The starting design is a 63-residue minibinder with three helices. It lays its first helix across the strands, loops and helices of its target, an SRPBCC domain-containing protein from an unclassified Paraflavitalea.

Target sequence: MTSSPVIIETKLNAPAEAVWSAITDKDKMKQWYFEVPEFKLEVGFEFKYIGEDQGKKYPTSCKILDVVPGRKLVHTWSFDEFPHETIVTFELFPQGDQTLLRLTHEGLDKMPAQYPASVSANSHREGWTQILGTFLKEYLAKQPA

Starting binder: SKEPMTPFAAMVAAKMFYILRAARRRGLGDMSPERYRREERQMREFLERYMTDEEIDARLARQ

Predicted complex (target, then binder):
């Protein structure tokens, strides 16, 4: 019974420029997030996030839809194994030396019914909470000021 | 039965296991016992739909 987008807000102890770099630099994303073999911050650029666990790869296909430098990144999100186009939006709100990050993930409520429950909105909310609230936060805390 | 992984669920699992196994190999090292317990609890709650506790235990025990 999910009918709304997944929305995650997390406060990060880093300035917005550092957060922006962490989510748009493939070498940094490999450290805290997914491996991204090629990434260019250009509307229309197509790329893949590649999850990997115990040797098995889990690619996700993406296309950049909108960019507001330092503030907003919008891209599509579709698992290669469970194709269904959704939209992920990262928004950064500077708060002095800190940043409020908002992630919005739309379209999960229209996932085909035959797909596993693990691609549901609730599963994505849980995963995004760990990715942003733990992994990104810890990564930024280890970076030089 | 348990659900199949998604790409970021798999990445989350891999990173959680890496962190906790590394800590266990070091007798926690710089990680406080409280932090270890909190992160293990978070991991088990997250993985509940994907893995049994037995599978989690076995994977944590690997070198």
């Amino acid at each position: 019974m999910t009918s709304s987008p997944v929305i995650i807000e997390t406060k990060l102890n880093a300035p917005a420029e550092a957060v922006w770099s962490a989510i748009t630099d493939k070498d940094k994303m490999k450290q805290w997030y997914f491996e991204v073999p090629e990434f260019k911050l250009e509307v229309g650029f197509e790329f893949k996030y590649i999850g990997e666990d115990q040797g098995k790869k889990y690619p996700t296909s993406c296309k950049i839809l909108d960019v507001v430098p330092g503030r907003k990144l919008v891209h599509t999100w579709s698992f290669d194994e469970f194709p269904h186009e959704t939209i992920v939006t990262f928004e950064l709100f500077p708060q002095g030396d800190q940043t409020l990050l908002r992630l919005t993930h739309e379209g999960l409520d229209k996932m085909p019914a035959q797909y596993p429950a693990s691609v549901s909105a609730n599963s994505h909310r849980e995963g995004w909470t760990q990715i942003l609230g733990t992994f990104l936060k810890e990564y930024l805390a280890k970076q030089p000021a | 039965s348990k659900e199949p992984m998604t790409p970021f669920a798999a990445m989350v699992a891999a990173k959680m296991f890496y962190i906790l196994r590394a800590a266990r190999r070091r007798g926690l090292g710089d990680m406080s016992p409280e932090r270890y317990r909190r992160e293990e609890r978070q991991m088990r709650e997250f993985l509940e739909r994907y893995m049994t506790d037995e599978e989690i235990d076995a994977r944590l025990a690997r070198q």

All structures and binding effects here are computed rather than measured, so they may be mistaken.

On the binder's first helix, Phe8 nestles among the target's Trp77, Phe79, His124, Gly127 and Ile131. On the second, Phe46 rests against target Glu126 and Gly127, and on the third, Arg59 forms a salt bridge with target Asp53. Every substitution below is in the binder.

What happens when F8I and V12M are made together in the first helix?

Prediction: Binding is expected to be far weaker than in the starting design. Binder Phe8 had filled its largely aromatic pocket, and Val12 had touched target Gln130, Ile131 and Phe135. The mutant cannot be placed reliably on the target. Losing the ring is a plausible cause, but the two substitutions are not tested separately.

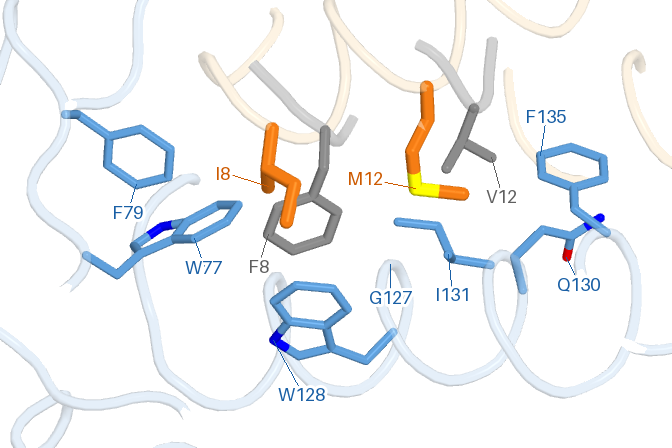
F8I and V12M near target Trp77, Phe79 and Ile131, with old side chains in gray, new ones in orange and target residues in blue. Dashes in these pictures mark polar contacts in a single prediction; a bond that most other predictions lack is treated as absent in the text.

How does the binder fare with E3R in its opening loop and R35N in its second helix?

Prediction: It is about level with the starting design by the score. Binder Glu3 had hydrogen-bonded to the backbone of target Ser118, whereas Arg3 makes a salt bridge with target Glu126. Asn35 gives up a glancing contact with target Glu138. The exchanges may simply cancel, and neither substitution is kept.

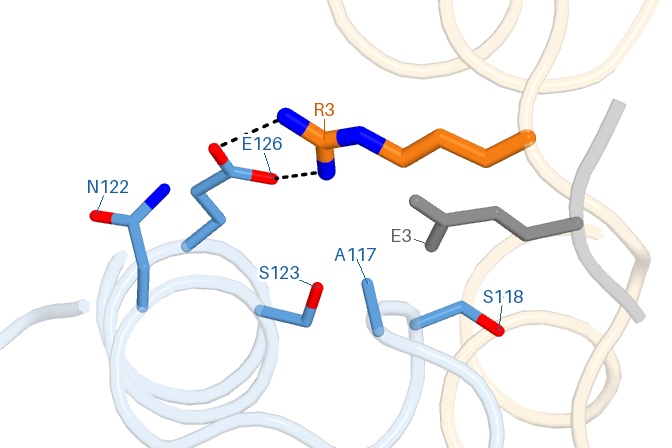
E3R beside target Ser118 and Glu126.

What about P7G, just before the first helix, with Q42A in the second?

Prediction: The pair is predicted to strengthen binding. Binder Pro7 had leaned on target Tyr58 and Phe79, while Gly7 only grazes the surface, and position 42 makes little contact either way. Nearby, the backbones of binder Thr6 and Ala9 gain hydrogen bonds to target Ser118. Glycine's flexibility may let this stretch settle, though Q42A could contribute. Both are carried forward.

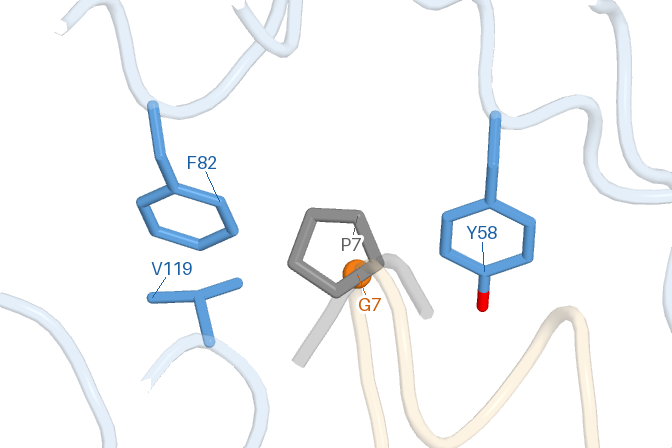
P7G near target Tyr58, Phe82 and Val119, with the old binder laid onto the new pose.

Does the charge reversal E3K matter?

Prediction: Predicted affinity falls relative to the best design so far. Glutamate and lysine both merely brush target Ala117, so the contacts do not explain the drop. The binder keeps Glu3.

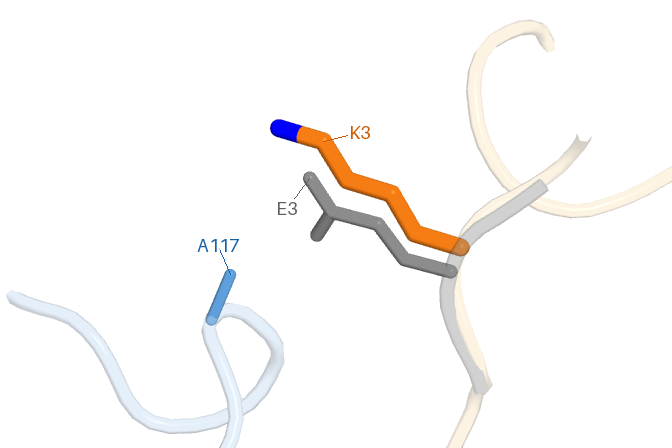
E3K next to target Ala117.

What does R59V do in the third helix?

Prediction: It is expected to reduce affinity sharply. Binder Arg59 had paired with target Asp53 and lain against Gln54 beside it. Short, uncharged valine cannot form that salt bridge and scarcely reaches the glutamine, which probably accounts for the loss. The arginine stays.

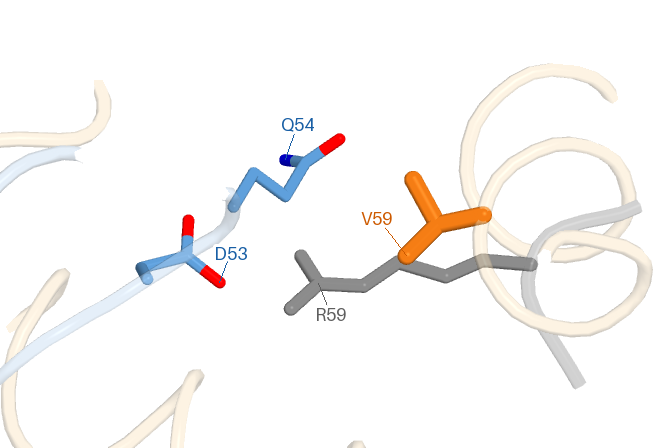
R59V with target Asp53 and Gln54.

How do the loop substitutions M5A and Y50R work together?

Prediction: The mutant is far inferior by the score and is dropped. Binder Met5 had little contact to lose. Arg50 trades tyrosine's packing against target Ser118 for a hydrogen bond to target Ser123 and a salt bridge with target Glu126, while binder Ala9 loses its backbone hydrogen bond. The new polar links apparently do not make up for the disturbance.

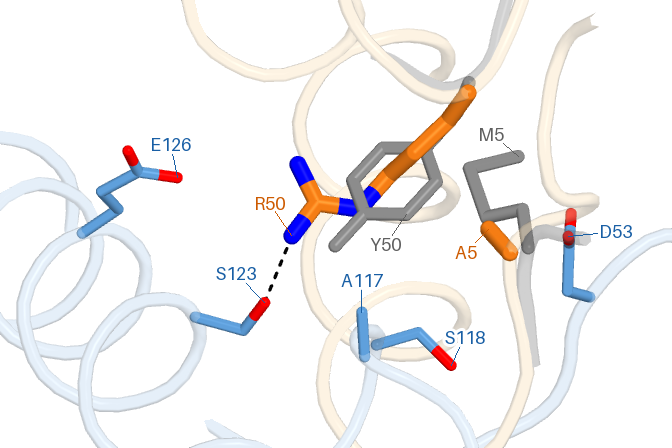
Y50R and M5A with target Asp53, Ser118, Ser123 and Glu126.

What follows from A10N in the first helix and R62H near the binder's end?

Prediction: Predicted binding is weaker, and neither is kept. Binder Ala10 had simply rested on target Tyr58, while Asn10 hydrogen-bonds to both that residue and target Asp53. However, His62 lacks arginine's hydrogen bond to target Gln54, and binder Ala9 loses its backbone link. Either substitution could be responsible.

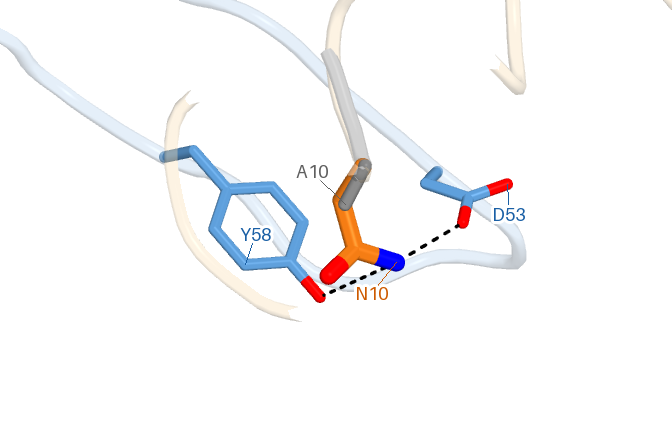
A10N beside target Asp53 and Tyr58.

What if the first helix carries F8D and I19L?

Prediction: Predicted affinity falls steeply, and the mutant is set aside. Binder Phe8 had occupied its pocket and Ile19 had touched target Phe135, but no dependable arrangement now emerges. Burying a charged aspartate among aromatic rings is usually costly, making F8D the likelier cause.

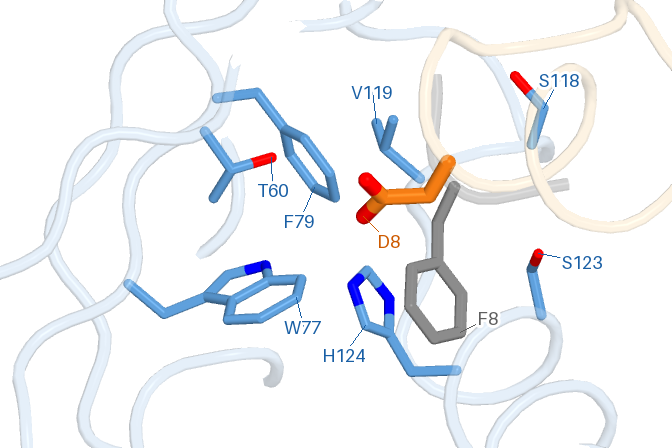
F8D near target Trp77, Phe79 and His124, with the mutant laid onto the earlier design's pose.

How does A10V combine with Y50H?

Prediction: Together they are predicted to weaken binding greatly. Binder Val10 keeps the contact with target Tyr58 and adds target Glu52, but His50 hardly reaches target Ser118. That serine also loses its hydrogen bonds to binder Thr6 and Ala9, gaining one to Pro4. Both mutants that replace binder Tyr50 fare badly, suggesting that it matters, although neither isolates it. The pair is discarded.

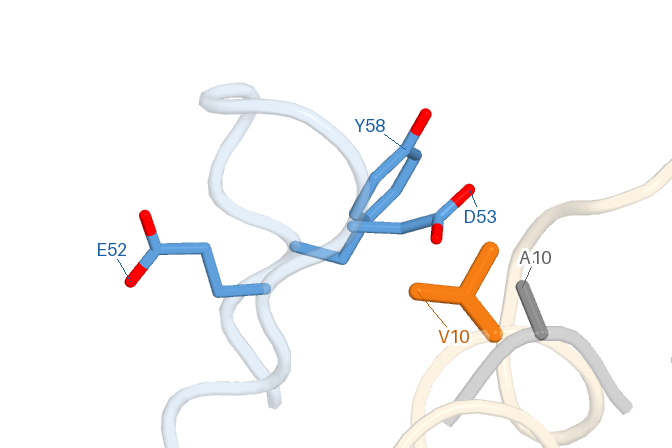
A10V with target Glu52, Asp53 and Tyr58.

What does A10E do on its own?

Prediction: It is inferior by the score and is not kept. Binder Glu10 adds a hydrogen bond to target Tyr58, but binder Ala9 loses its backbone link, and binder Arg59 and Arg62 let go of target Gln54. An extra negative charge near target Asp53 may be unwelcome.

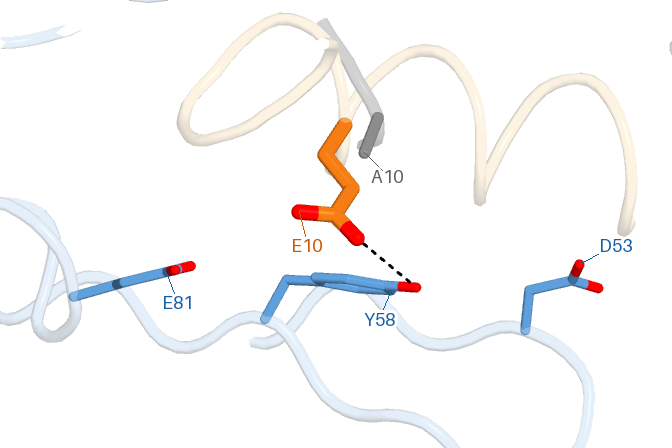
A10E near target Asp53, Tyr58 and Glu81.

And A10H at the same position?

Prediction: Predicted affinity is essentially unchanged, so alanine stays. Binder His10 hydrogen-bonds to target Asp53 and Tyr58, while target Ser118 switches from binder Thr6 and Ala9 to Glu3 and Pro4. Every mutant at position 10 loses the Ala9 link, so that loss alone cannot decide the outcome. Here the new bonds may compensate.

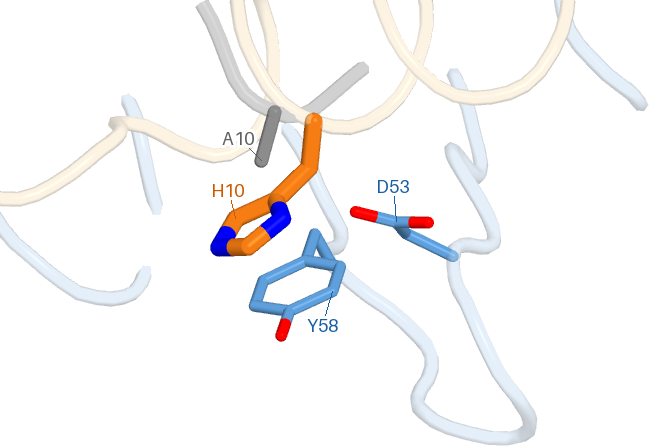
A10H with target Asp53 and Tyr58.

What is the effect of F8Q with K15L?

Prediction: Predicted binding is much weaker, and both are dropped. Besides removing the ring from the pocket, the mutant replaces binder Lys15, which had bonded to the backbone of target Tyr33 and touched target Phe135. Its placement is too uncertain to describe new contacts, but polar glutamine is probably a poor substitute for phenylalanine here.

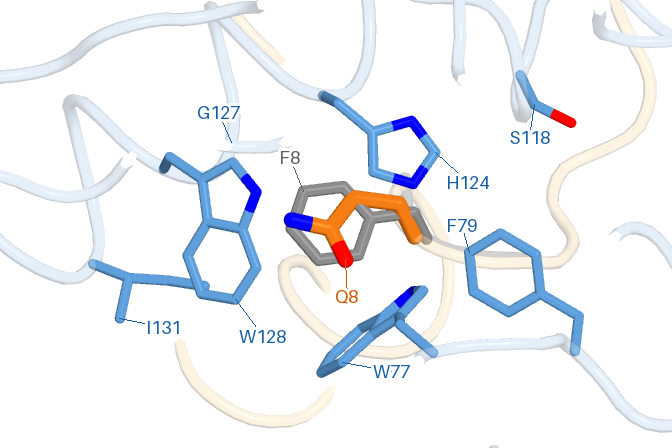
F8Q among target Trp77, Phe79, His124 and Trp128.

How does the second helix respond to E39L?

Prediction: This substitution is expected to enhance affinity. Binder Glu39 had touched target Thr134 while holding its negative charge near target Glu138. Leucine fits against both, and against target Phe135 too. It likely helps by removing repulsion and adding hydrophobic contact, and it joins P7G and Q42A in the best design so far.

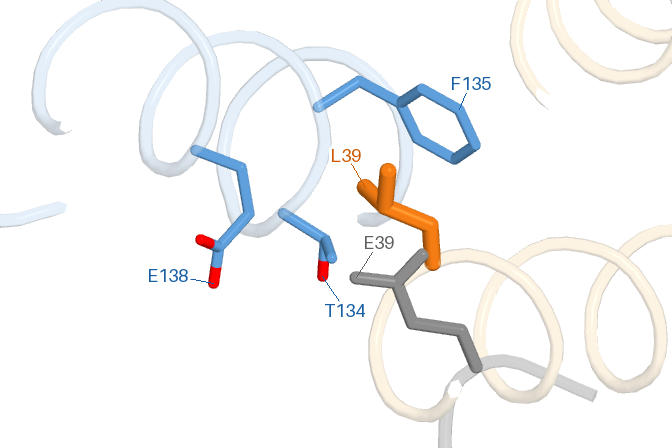
E39L with target Thr134, Phe135 and Glu138.

What about A42I, one helical turn along?

Prediction: Predicted affinity falls. Binder Ala42 now sits against target Gln130 and Thr134, and isoleucine retains only the first contact. Binder Leu39 also loses that threonine, and binder Glu45 its hydrogen bond to the glutamine. The bulky, branched side chain may hold the helices apart, and alanine is retained.

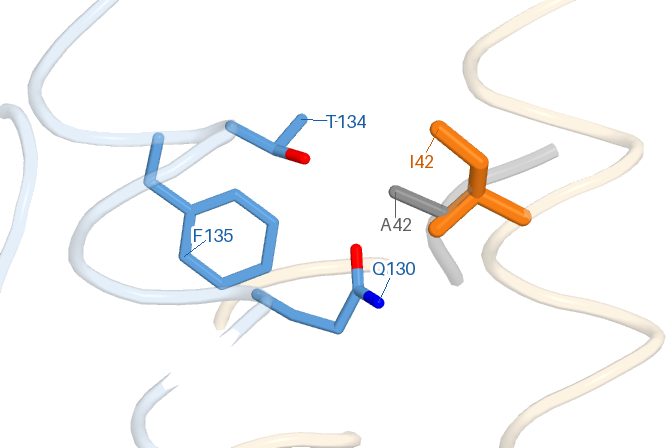
A42I beside target Gln130, Thr134 and Phe135.

Does reversing a charge with R35D make a difference?

Prediction: It is predicted to weaken binding. In the best design so far, binder Arg35 forms a salt bridge with target Glu138. Aspartate is shorter, shares the glutamate's charge and makes no lasting contact. The lost bridge is the likely cost, so arginine stays.

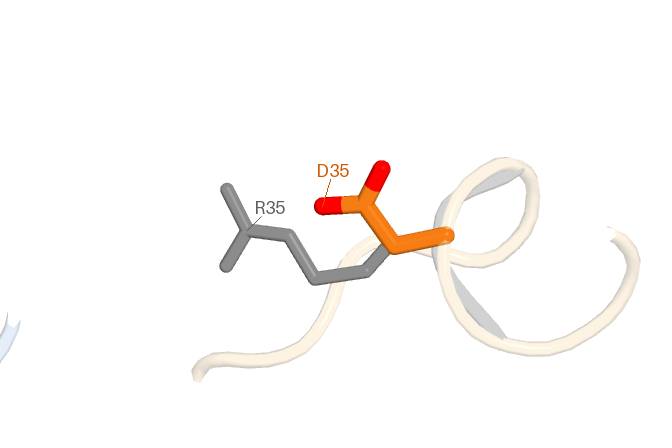
R35D with the old binder laid onto the new pose and no target residue close enough to draw.

What happens with F46R in the second helix?

Prediction: Predicted binding is far weaker, and the mutant is dropped. Binder Phe46 had covered target Glu126 and Gly127. Arginine gains a salt bridge to the glutamate and touches target Gln130, but leaves the glycine. Having no side chain, glycine exposes a patch of helix that a flat ring probably covers better.

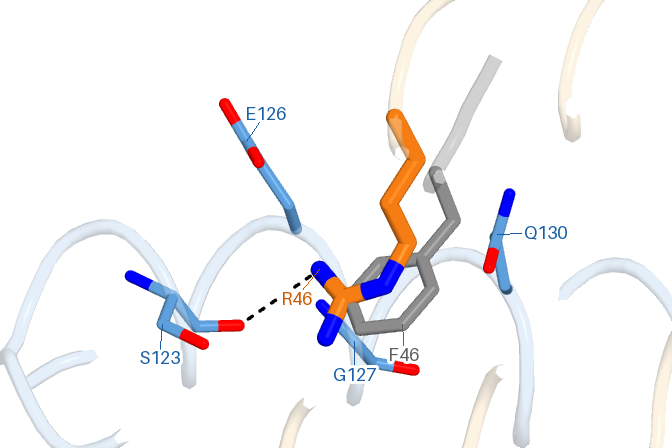
F46R near target Glu126, Gly127 and Gln130.

How does F46L fare when paired with R62V?

Prediction: The pair is expected to reduce affinity and is not kept. Binder Leu46 still touches target Glu126 but, like arginine, misses target Gly127. Val62 loses only a faint contact with target Gln54. This fits a preference for a ring at position 46, although R62V may share the blame.

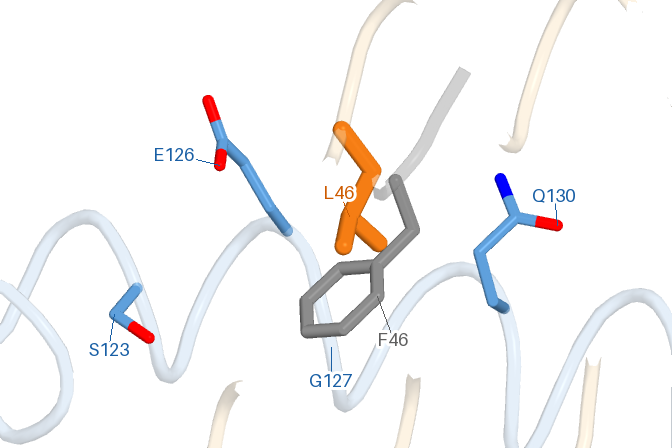
F46L with target Ser123, Glu126 and Gly127.

What do V12M and A14V do together in the first helix?

Prediction: Predicted affinity rises. Binder Met12 keeps valine's contacts with target Gly127 and Ile131 and also reaches target Phe34. Position 14 shifts from target Asp53 to Glu52, and binder Met11 gains target Trp77. Fuller hydrophobic packing may explain the gain, though neither substitution can take sole credit. Both are carried forward. V12M is evidently acceptable here, which points toward F8I as the trouble in the first mutant.

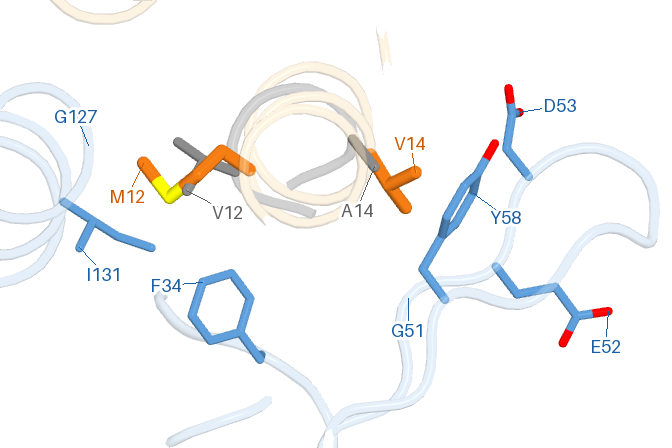
V12M and A14V with target Phe34, Glu52, Asp53 and Ile131.

What comes of combining F8M with M16Q?

Prediction: The mutant is far inferior by the score and is set aside. Binder Met8 stays in the pocket but loses phenylalanine's contacts with target Trp77, Phe79 and Ser123. Gln16 touches target Phe135, as methionine did. A flexible hydrophobic chain seems unable to replace the ring, though added polarity at position 16 may also hurt.

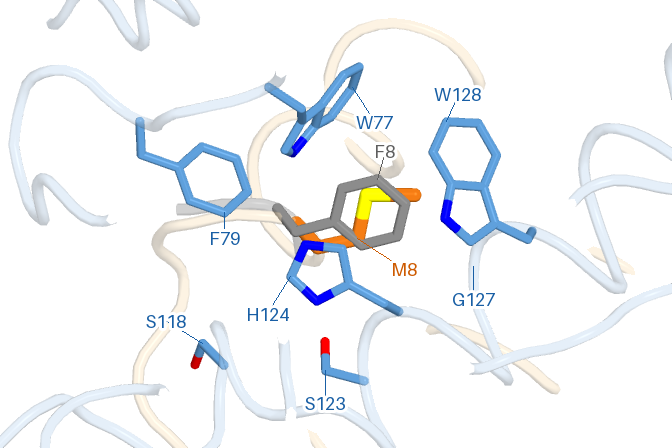
F8M among target Trp77, Phe79, His124 and Trp128.

The best design overall carries P7G, V12M, A14V, E39L and Q42A. It is far superior to the start by the score, and its interface is modelled with confidence.

Final binder: SKEPMTGFAAMMAVKMFYILRAARRRGLGDMSPERYRRLERAMREFLERYMTDEEIDARLARQ

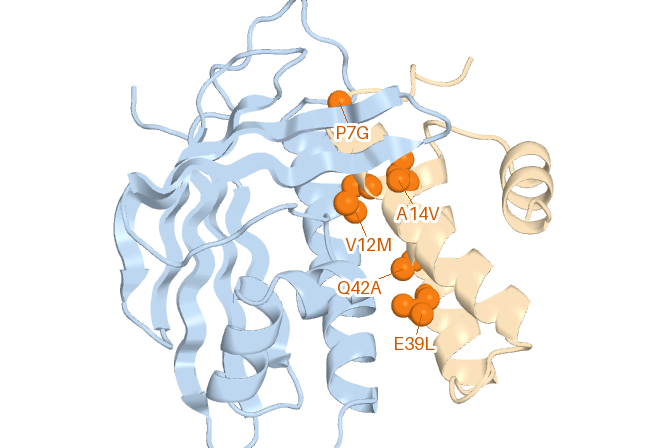
The whole final complex, with the target in pale blue, the binder in pale orange and side chains that differ from the start as orange spheres.

For this target, the predictions favor a hydrophobic core built around two binder rings: Phe8 in the pocket lined by target Trp77, Phe79, His124 and Trp128, and Phe46 over target Gly127. Around them, they favor nonpolar side chains, with binder Met12 and Val14 as a pair and Leu39 against target Thr134, Phe135 and Glu138. Small residues suit binder positions 7 and 42, and nothing tried at position 10 improves on alanine.

At the edges, the predictions favor keeping binder Arg59 opposite target Asp53, binder Arg35 opposite target Glu138, and probably binder Tyr50 beside target Ser118. They argue against negative charge at binder positions 10, 35 and 39, against bulk at 42, and against giving up an aromatic contact for a new salt bridge.